The chemical problem at this site is to cover a largely nonpolar patch while accommodating the charged side chains and backbone carbonyls around it. The target is a Ref family recombination enhancement nuclease from Xanthomonadaceae, possibly a single domain of it, and the binder is a 69-residue minibinder. All structures and binding outcomes here are computed predictions, not measurements.

Target sequence: MKRGRSTGNQTVEEAAWIRDVKKIGCLCCMAKGYRWDEDGPLAEAHHLLSGGIRRGHLFTVGLCAWHHRGVKAVDGWSIPMHRRKLGPSLMDGSVTFRAAFGDDESLLGWQRELVKAHRRAAA

Starting binder: RVEVNDESIEKIFSIVMENTEDESKARKKLKKLGLSDDEIKVILILGKGMNPDNFKHAIKSFLEQTQEQ

Here is the predicted structure of the unmutated complex.
């Protein structure tokens, strides 16, 4: 019913969603008590899957490079320090990751309400 | 509106853990704390599978963002 404007491969609504997701920051860092400022690790848009296939741009959550890709995200921290302080990354396995941070639907629900709050504050 | 501190986060956690089989009861108790329907939705979603320490941090961060002064 609702229709967003296309900007190539994304609607305007999808592009706005991805922008907000990245700006809010990594959900899993927040779950470990870390809220980064402009100088900290940036969030990347992690596309959630269904049956191994991306669900679309509105089904993304913000994860830093550590949680998303298992690479160093915090300057000066070793990989073991990332794992110790920030918990598992997705590269440590989905079972381990979900035990720490919940499943995809939980994270998506959380992300949606954060985006709503973010947009309300910007208005 | 709820004051976001360690005491209120522990109370939220207790309500969720004590009412895992009765979402309606959990909602009523959380609403009495001054939480909005949107805030309660996230609390219940995250309470289903997130590690307890991670849950408490997540809810604190979430409520700080939704209740910014």
């Amino acid at each position: 019913m609702k229709r967003g404007r296309s900007t190539g491969n994304q609607t305007v609504e999808e592009a706005a969603w991805i922008r907000d997701v990245k700006k809010i920051g990594c959900l899993c860092c927040m779950a470990k008590g870390y809220r980064w400022d402009e100088d900290g690790p940036l969030a990347e848009a992690h596309h959630l899957l269904s049956g191994g296939i991306r669900r679309g741009h509105l089904f993304t959550v913000g994860l830093c490079a550590w949680h998303h890709r298992g690479v160093k995200a915090v300057d000066g921290w070793s990989i073991p320090m990332h794992r110790r302080k920030l918990g598992p990354s997705l590269m440590d396995g989905s079972v381990t990751f979900r035990a720490a941070f919940g499943d995809d639907e939980s994270l998506l629900g959380w992300q949606r309400e954060l985006v709503k709050a973010h947009r309300r504050a910007a208005a | 509106r709820v004051e976001v501190n360690d005491e209120s986060i522990e109370k939220i956690f207790s309500i969720v853990m004590e009412n895992t089989e009765d979402e309606s009861k959990a909602r009523k108790k959380l609403k009495k704390l001054g939480l909005s329907d949107d805030e309660i939705k996230v609390i219940l979603i995250l309470g289903k599978g997130m590690n307890p320490d991670n849950f408490k941090h997540a809810i604190k961060s979430f409520l700080e963002q939704t209740q910014e002064q």

The binder engages through helices 3 and 4 and the loop between them. Each variant is compared with the incumbent, the best design so far. Mutated residues belong to the binder, and their contact partners to the target.

## Variant 1

L46F replaces a leucine against Ser106 and Trp110, and Q65W a glutamine against Arg35 and Leu114. The predicted consequence for complex formation is a large loss. Trp65 reaches Ile24 and His118 but leaves Leu114, Phe46 loses Ser106, and the binder's Phe62 loses Trp110. The added bulk may disturb the packing around that tryptophan.

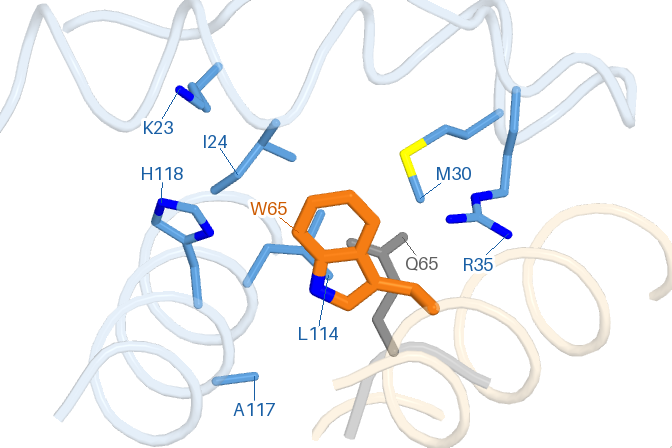
Q65W near Ile24, Arg35 and His118, with the old side chain gray, the new one orange and target residues blue. Throughout, dashed lines are the polar contacts of just the one model drawn; only those that persist from model to model count as bonds in the text.

## Variant 2

A58F enlarges an alanine touching Ala31 and Trp110, while Q65I replaces the glutamine beside Arg35 and Leu114. In the model, the pair appears to compromise binding severely. No reliable complex emerges, perhaps because a ring cannot fit where the methyl group sits.

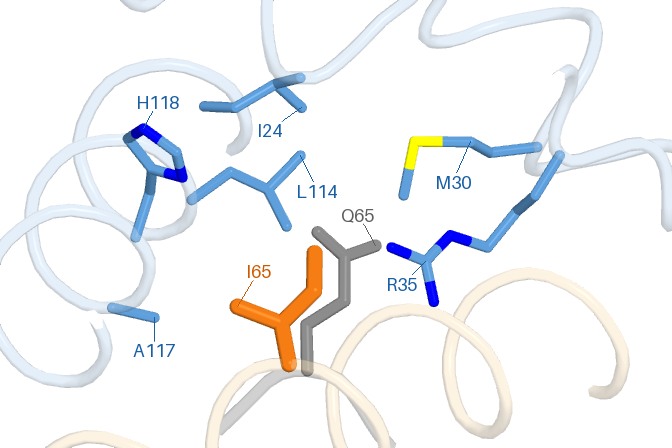
Q65I among Met30, Arg35 and Leu114.

## Variant 3

K41S removes a salt bridge to Glu113, and N51F replaces a loop residue whose backbone hydrogen-bonds to Ala100. There is reason to expect much weaker binding. The binder finds no credible placement, and either the lost charge or the new ring could be responsible.

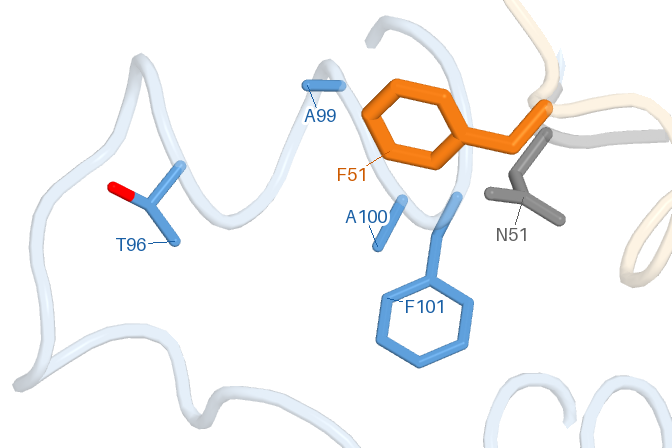
N51F near Ala99 and Ala100, laid onto the incumbent's pose.

## Variant 4

I45L alters a residue that packs against and hydrogen-bonds to Ser106, and T66V one that rests on Ala117. Together they improve predicted affinity, and both are carried forward. Each keeps its contacts, while the binder's Asn51 gains a backbone hydrogen bond to Ala99 and its Leu46 loses Ser106. Leucine favors helices and valine suits a nonpolar neighbor, but their contributions cannot be separated.

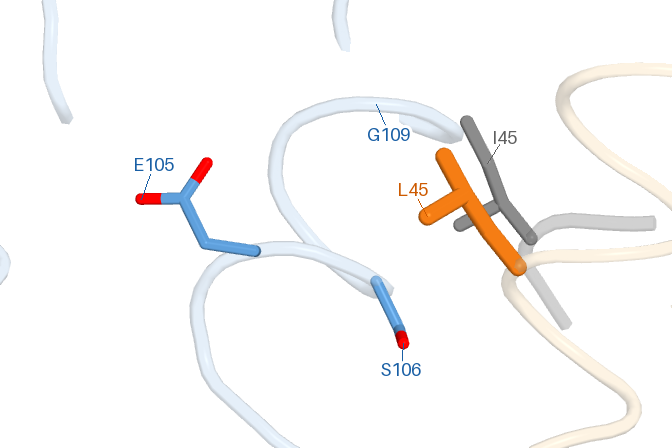
I45L beside Glu105, Ser106 and Gly109.

## Variant 5

G49F adds a ring to a glycine that grazes Arg98, Ala99 and Gly102. Q65I replaces the glutamine, which now touches Met30 as well as Arg35 and Leu114. The computed outcome is a loss of binding. Ile65 keeps all three partners, and Phe49 meets Asp103, plausibly a poor match for a nonpolar ring.

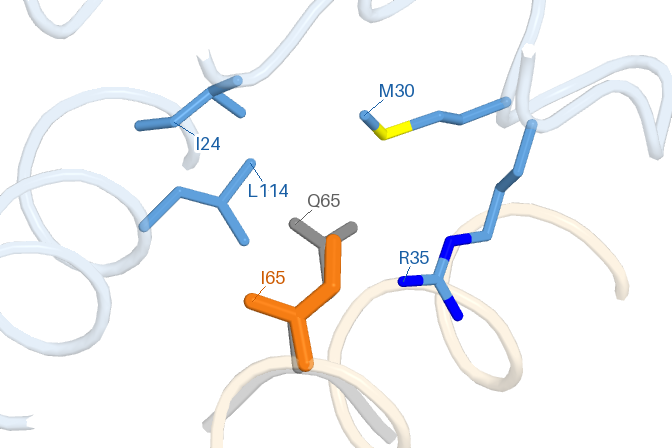
Q65I with Met30, Arg35 and Leu114.

## Variant 6

D53K reverses a charge that only brushes Ala31, and A58E puts a carboxylate in place of the methyl against Ala31 and Trp110. For complex formation, the prediction is a heavy loss. No dependable pose results; burying a larger, charged group at position 58 is a likely cause.

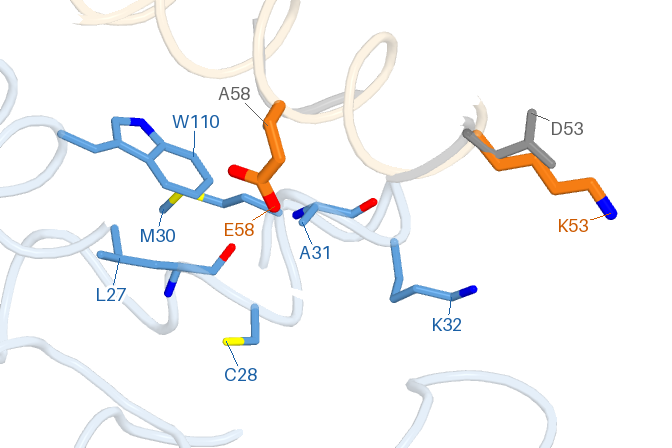
A58E and D53K near Ala31, Lys32 and Trp110, laid onto the incumbent's pose.

## Variant 7

N51S shortens the residue whose backbone bonds to Ala99 and Ala100, and A58L extends the alanine against Ala31 and Trp110. These mutations appear to undermine modelled binding badly. Again the complex is uncertain, suggesting that even a nonpolar side chain can be too large at position 58.

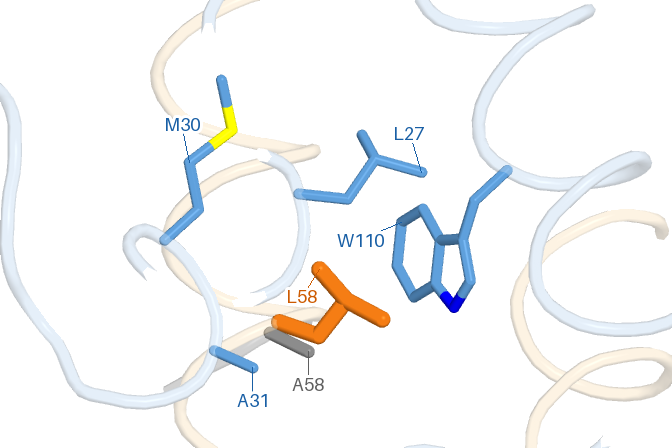
A58L near Ala31 and Trp110.

## Variant 8

N51H changes the same loop residue, and H57M replaces a histidine lying across Ala31, Lys32 and Gly33. Binding is expected to be neither stronger nor weaker, so the incumbent stays. His51 retains both hydrogen bonds, which need no particular side chain. Met57 keeps only Ala31, suggesting that the other two contacts contribute little.

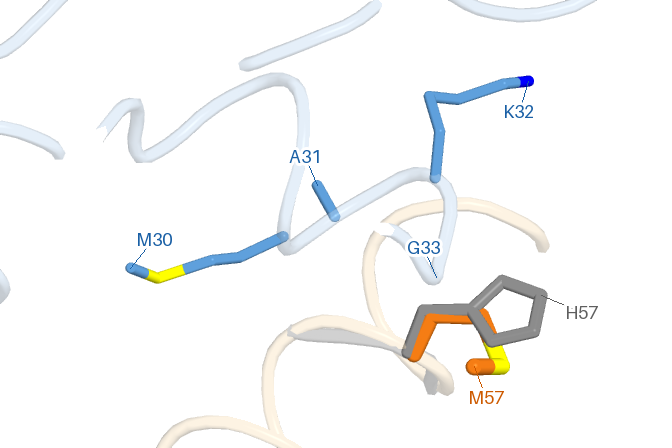
H57M beside Ala31, Lys32 and Gly33.

## Variant 9

M50E replaces a methionine nestled among Ala31, Phe101 and Trp110. N54S shortens an asparagine that touches Ala31 and hydrogen-bonds to Lys32 and the Ala100 backbone. The pair sharply weakens predicted affinity. The model cannot place the binder with confidence, probably because a charge enters a hydrophobic pocket as polar anchors are removed.

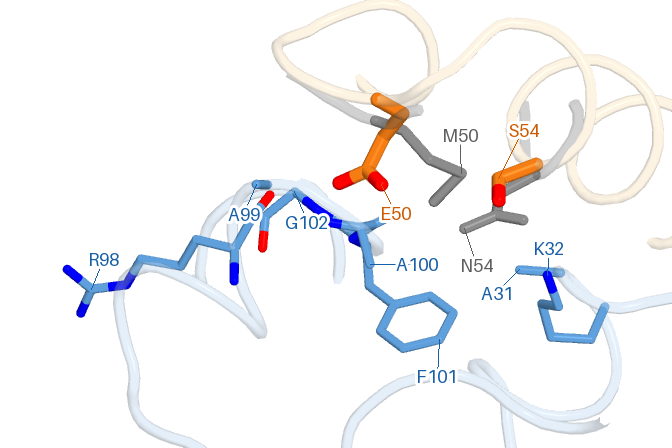
M50E and N54S near Ala31, Lys32 and Phe101, laid onto the incumbent's pose.

## Variant 10

L35V changes a loop residue with no steady target contact, and E68N removes a salt bridge to the target's Arg35. The predicted outcome is a gain in binding, and both mutations join the incumbent. Val35 still has no steady partner, Asn68 just grazes Ala121, and the binder's Leu46 regains Ser106. These contacts do not readily explain the gain, though the salt bridge seems dispensable.

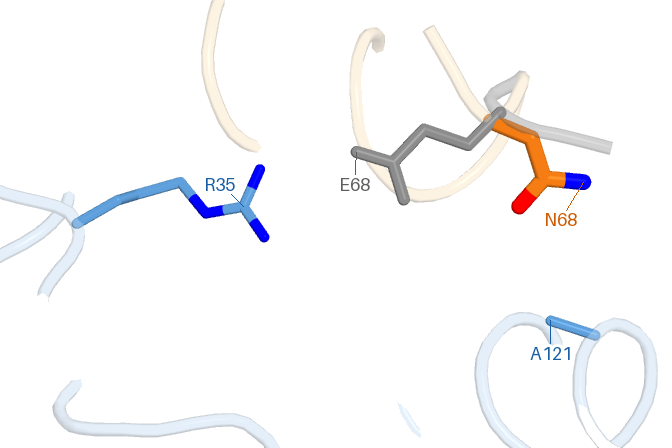
E68N near the target's Arg35 and Ala121.

## Variant 11

D38E lengthens an aspartate that pairs with Lys116 close to the like-charged Glu113. A58S adds a hydroxyl to the alanine against Ala31 and Trp110. The expected effect on complex formation is a loss. Glu38 gives up the salt bridge yet stays near Glu113, and Ser58 loses Ala31; either could account for the decline.

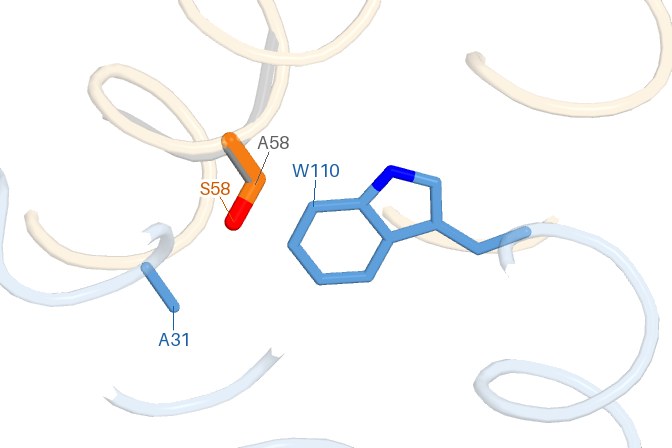
A58S with Ala31 and Trp110.

## Variant 12

D38P removes the aspartate paired with Lys116, and F62K replaces a ring spanning Trp110, Glu113 and Leu114. By the calculation, binding appears to suffer greatly. No trustworthy arrangement is found. Lysine is probably a poor cover for this mostly hydrophobic surface, and proline may also disturb helix 3.

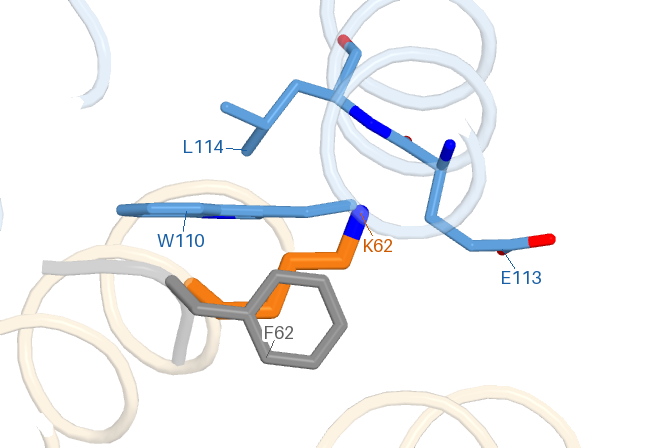
F62K near Trp110, Glu113 and Leu114, laid onto the incumbent's pose.

## Variant 13

D38F replaces the same salt-bridging aspartate, while D53E lengthens the residue skimming Ala31. There are grounds to expect far weaker binding. Phe38 scarcely reaches Glu113 and Arg120, and Glu53 has no steady contact. The binder's Leu45 and Leu46 both leave Ser106, and its Gln65 leaves Met30. Losing the ion pair may loosen the wider interface.

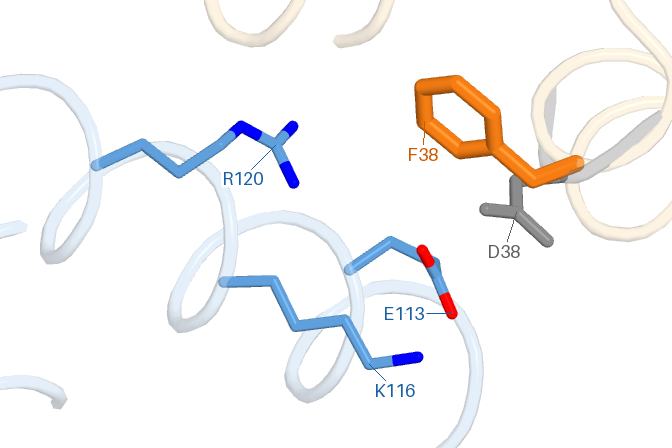
D38F among Glu113, Lys116 and Arg120.

## Variant 14

A58I enlarges the alanine against Ala31 and Trp110, and F62E replaces the ring over Trp110, Glu113 and Leu114. Predicted affinity falls steeply. The model offers no convincing complex, consistent with crowding at position 58 and repulsion between the new carboxylate and the target's Glu113.

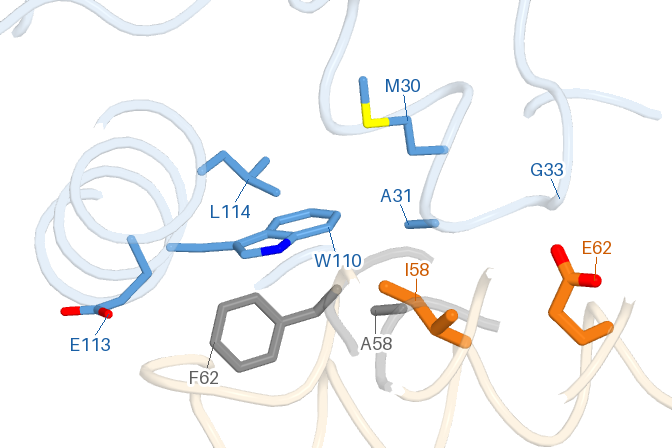
A58I and F62E near Ala31, Trp110 and Glu113.

## Variant 15

V42I extends a valine on Trp110 and Glu113, and L46F replaces the leucine on Ser106 and Trp110. The modelled outcome is a large loss of binding. Ile42 adds Gly109, but Phe46 loses Ser106 and the binder's Met50 loses Ala31. Both variants containing L46F fare poorly, which implicates the ring without isolating it.

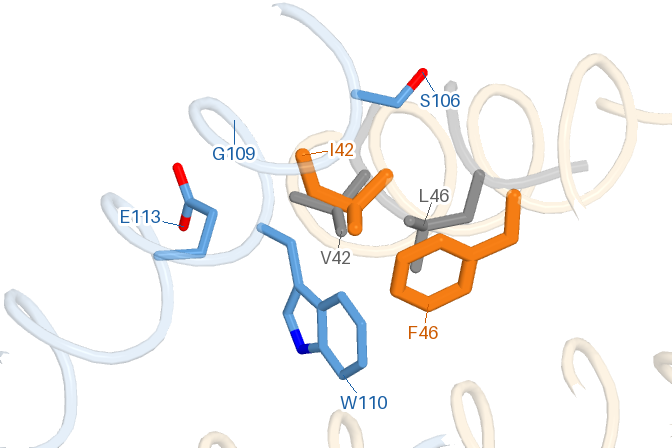
V42I and L46F against Ser106, Gly109, Trp110 and Glu113.

## Variant 16

N54S shortens the asparagine bonded to Lys32 and Ala100, and H57F replaces the histidine across Ala31, Lys32 and Gly33. The computed consequence for the complex is a loss. Phe57 keeps those partners, but Ser54 trades both hydrogen bonds for one to the Ala31 backbone, and the binder's Asn51 loses its bond to Ala99. Serine seems too short to bridge the two target segments.

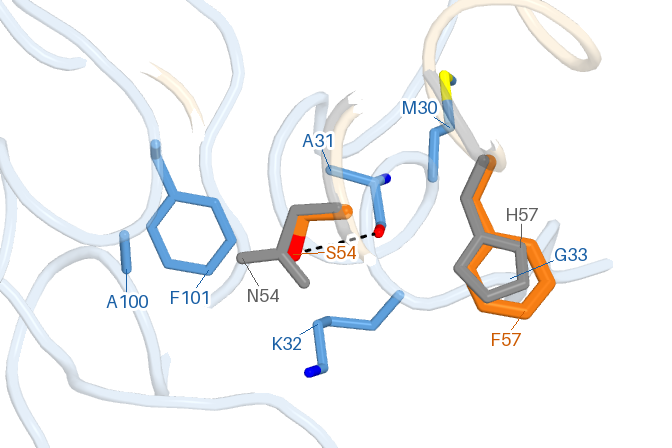
H57F and N54S near Ala31, Lys32 and Ala100.

## Variant 17

N51A trims the residue bonded to Ala99 and Ala100, and N54Y replaces the asparagine bridging Lys32 and Ala100. In the prediction, the pair appears to impair binding. Ala51 retains only the bond to Ala100. Tyr54 packs against Ala31, Lys32, Ala100 and Phe101 without hydrogen bonding, so broader packing apparently does not make up for the lost polar contacts.

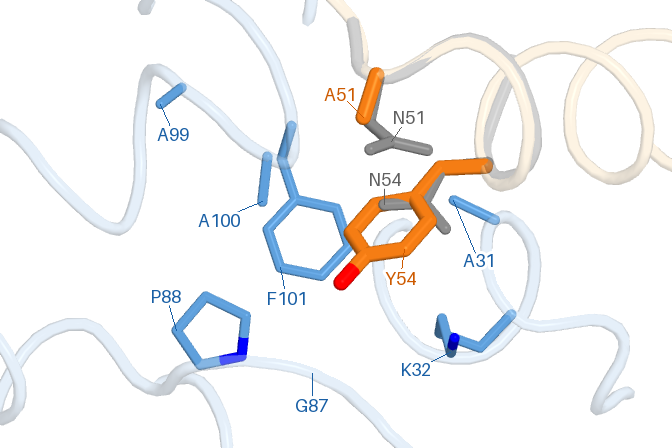
N54Y and N51A among Ala31, Lys32, Ala100 and Phe101.

## What the target favors

The best design is variant 10, which carries L35V, I45L, T66V and E68N. Its interface is modelled with confidence, and it is predicted to bind better than the starting design.

Final binder: RVEVNDESIEKIFSIVMENTEDESKARKKLKKLGVSDDEIKVILLLGKGMNPDNFKHAIKSFLEQVQNQ

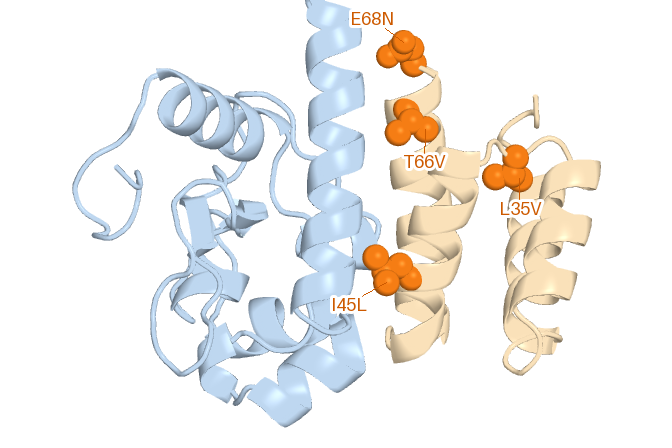
The final complex, with the target pale blue, the binder pale orange and the side chains that differ from the start as orange spheres.

Because the mutations come in pairs, preferences at single positions remain inferences. The predictions favor a close-fitting hydrophobic core around the target's Trp110 and Ala31, formed by the binder's Val42, Leu46, Met50, Ala58 and Phe62. Position 58 appears to need a very small nonpolar side chain, since every replacement accompanies a predicted loss. Position 46 seems to prefer leucine to an aromatic ring, and charges are best avoided at 50 and 62.

Around this core, the predictions favor specific polar partners on the binder: Asp38 for Lys116, Lys41 for Glu113, and Asn54 bridging Lys32 and Ala100. The loop backbone at position 51 should keep its bonds to Ala99 and Ala100, as it does with asparagine or histidine. At the margins, the binder's Leu45 and Val66 are favored together, no replacement of Gln65 shows a benefit, and position 57 tolerates methionine. Throughout, preserving this fit serves predicted binding better than adding aromatic bulk.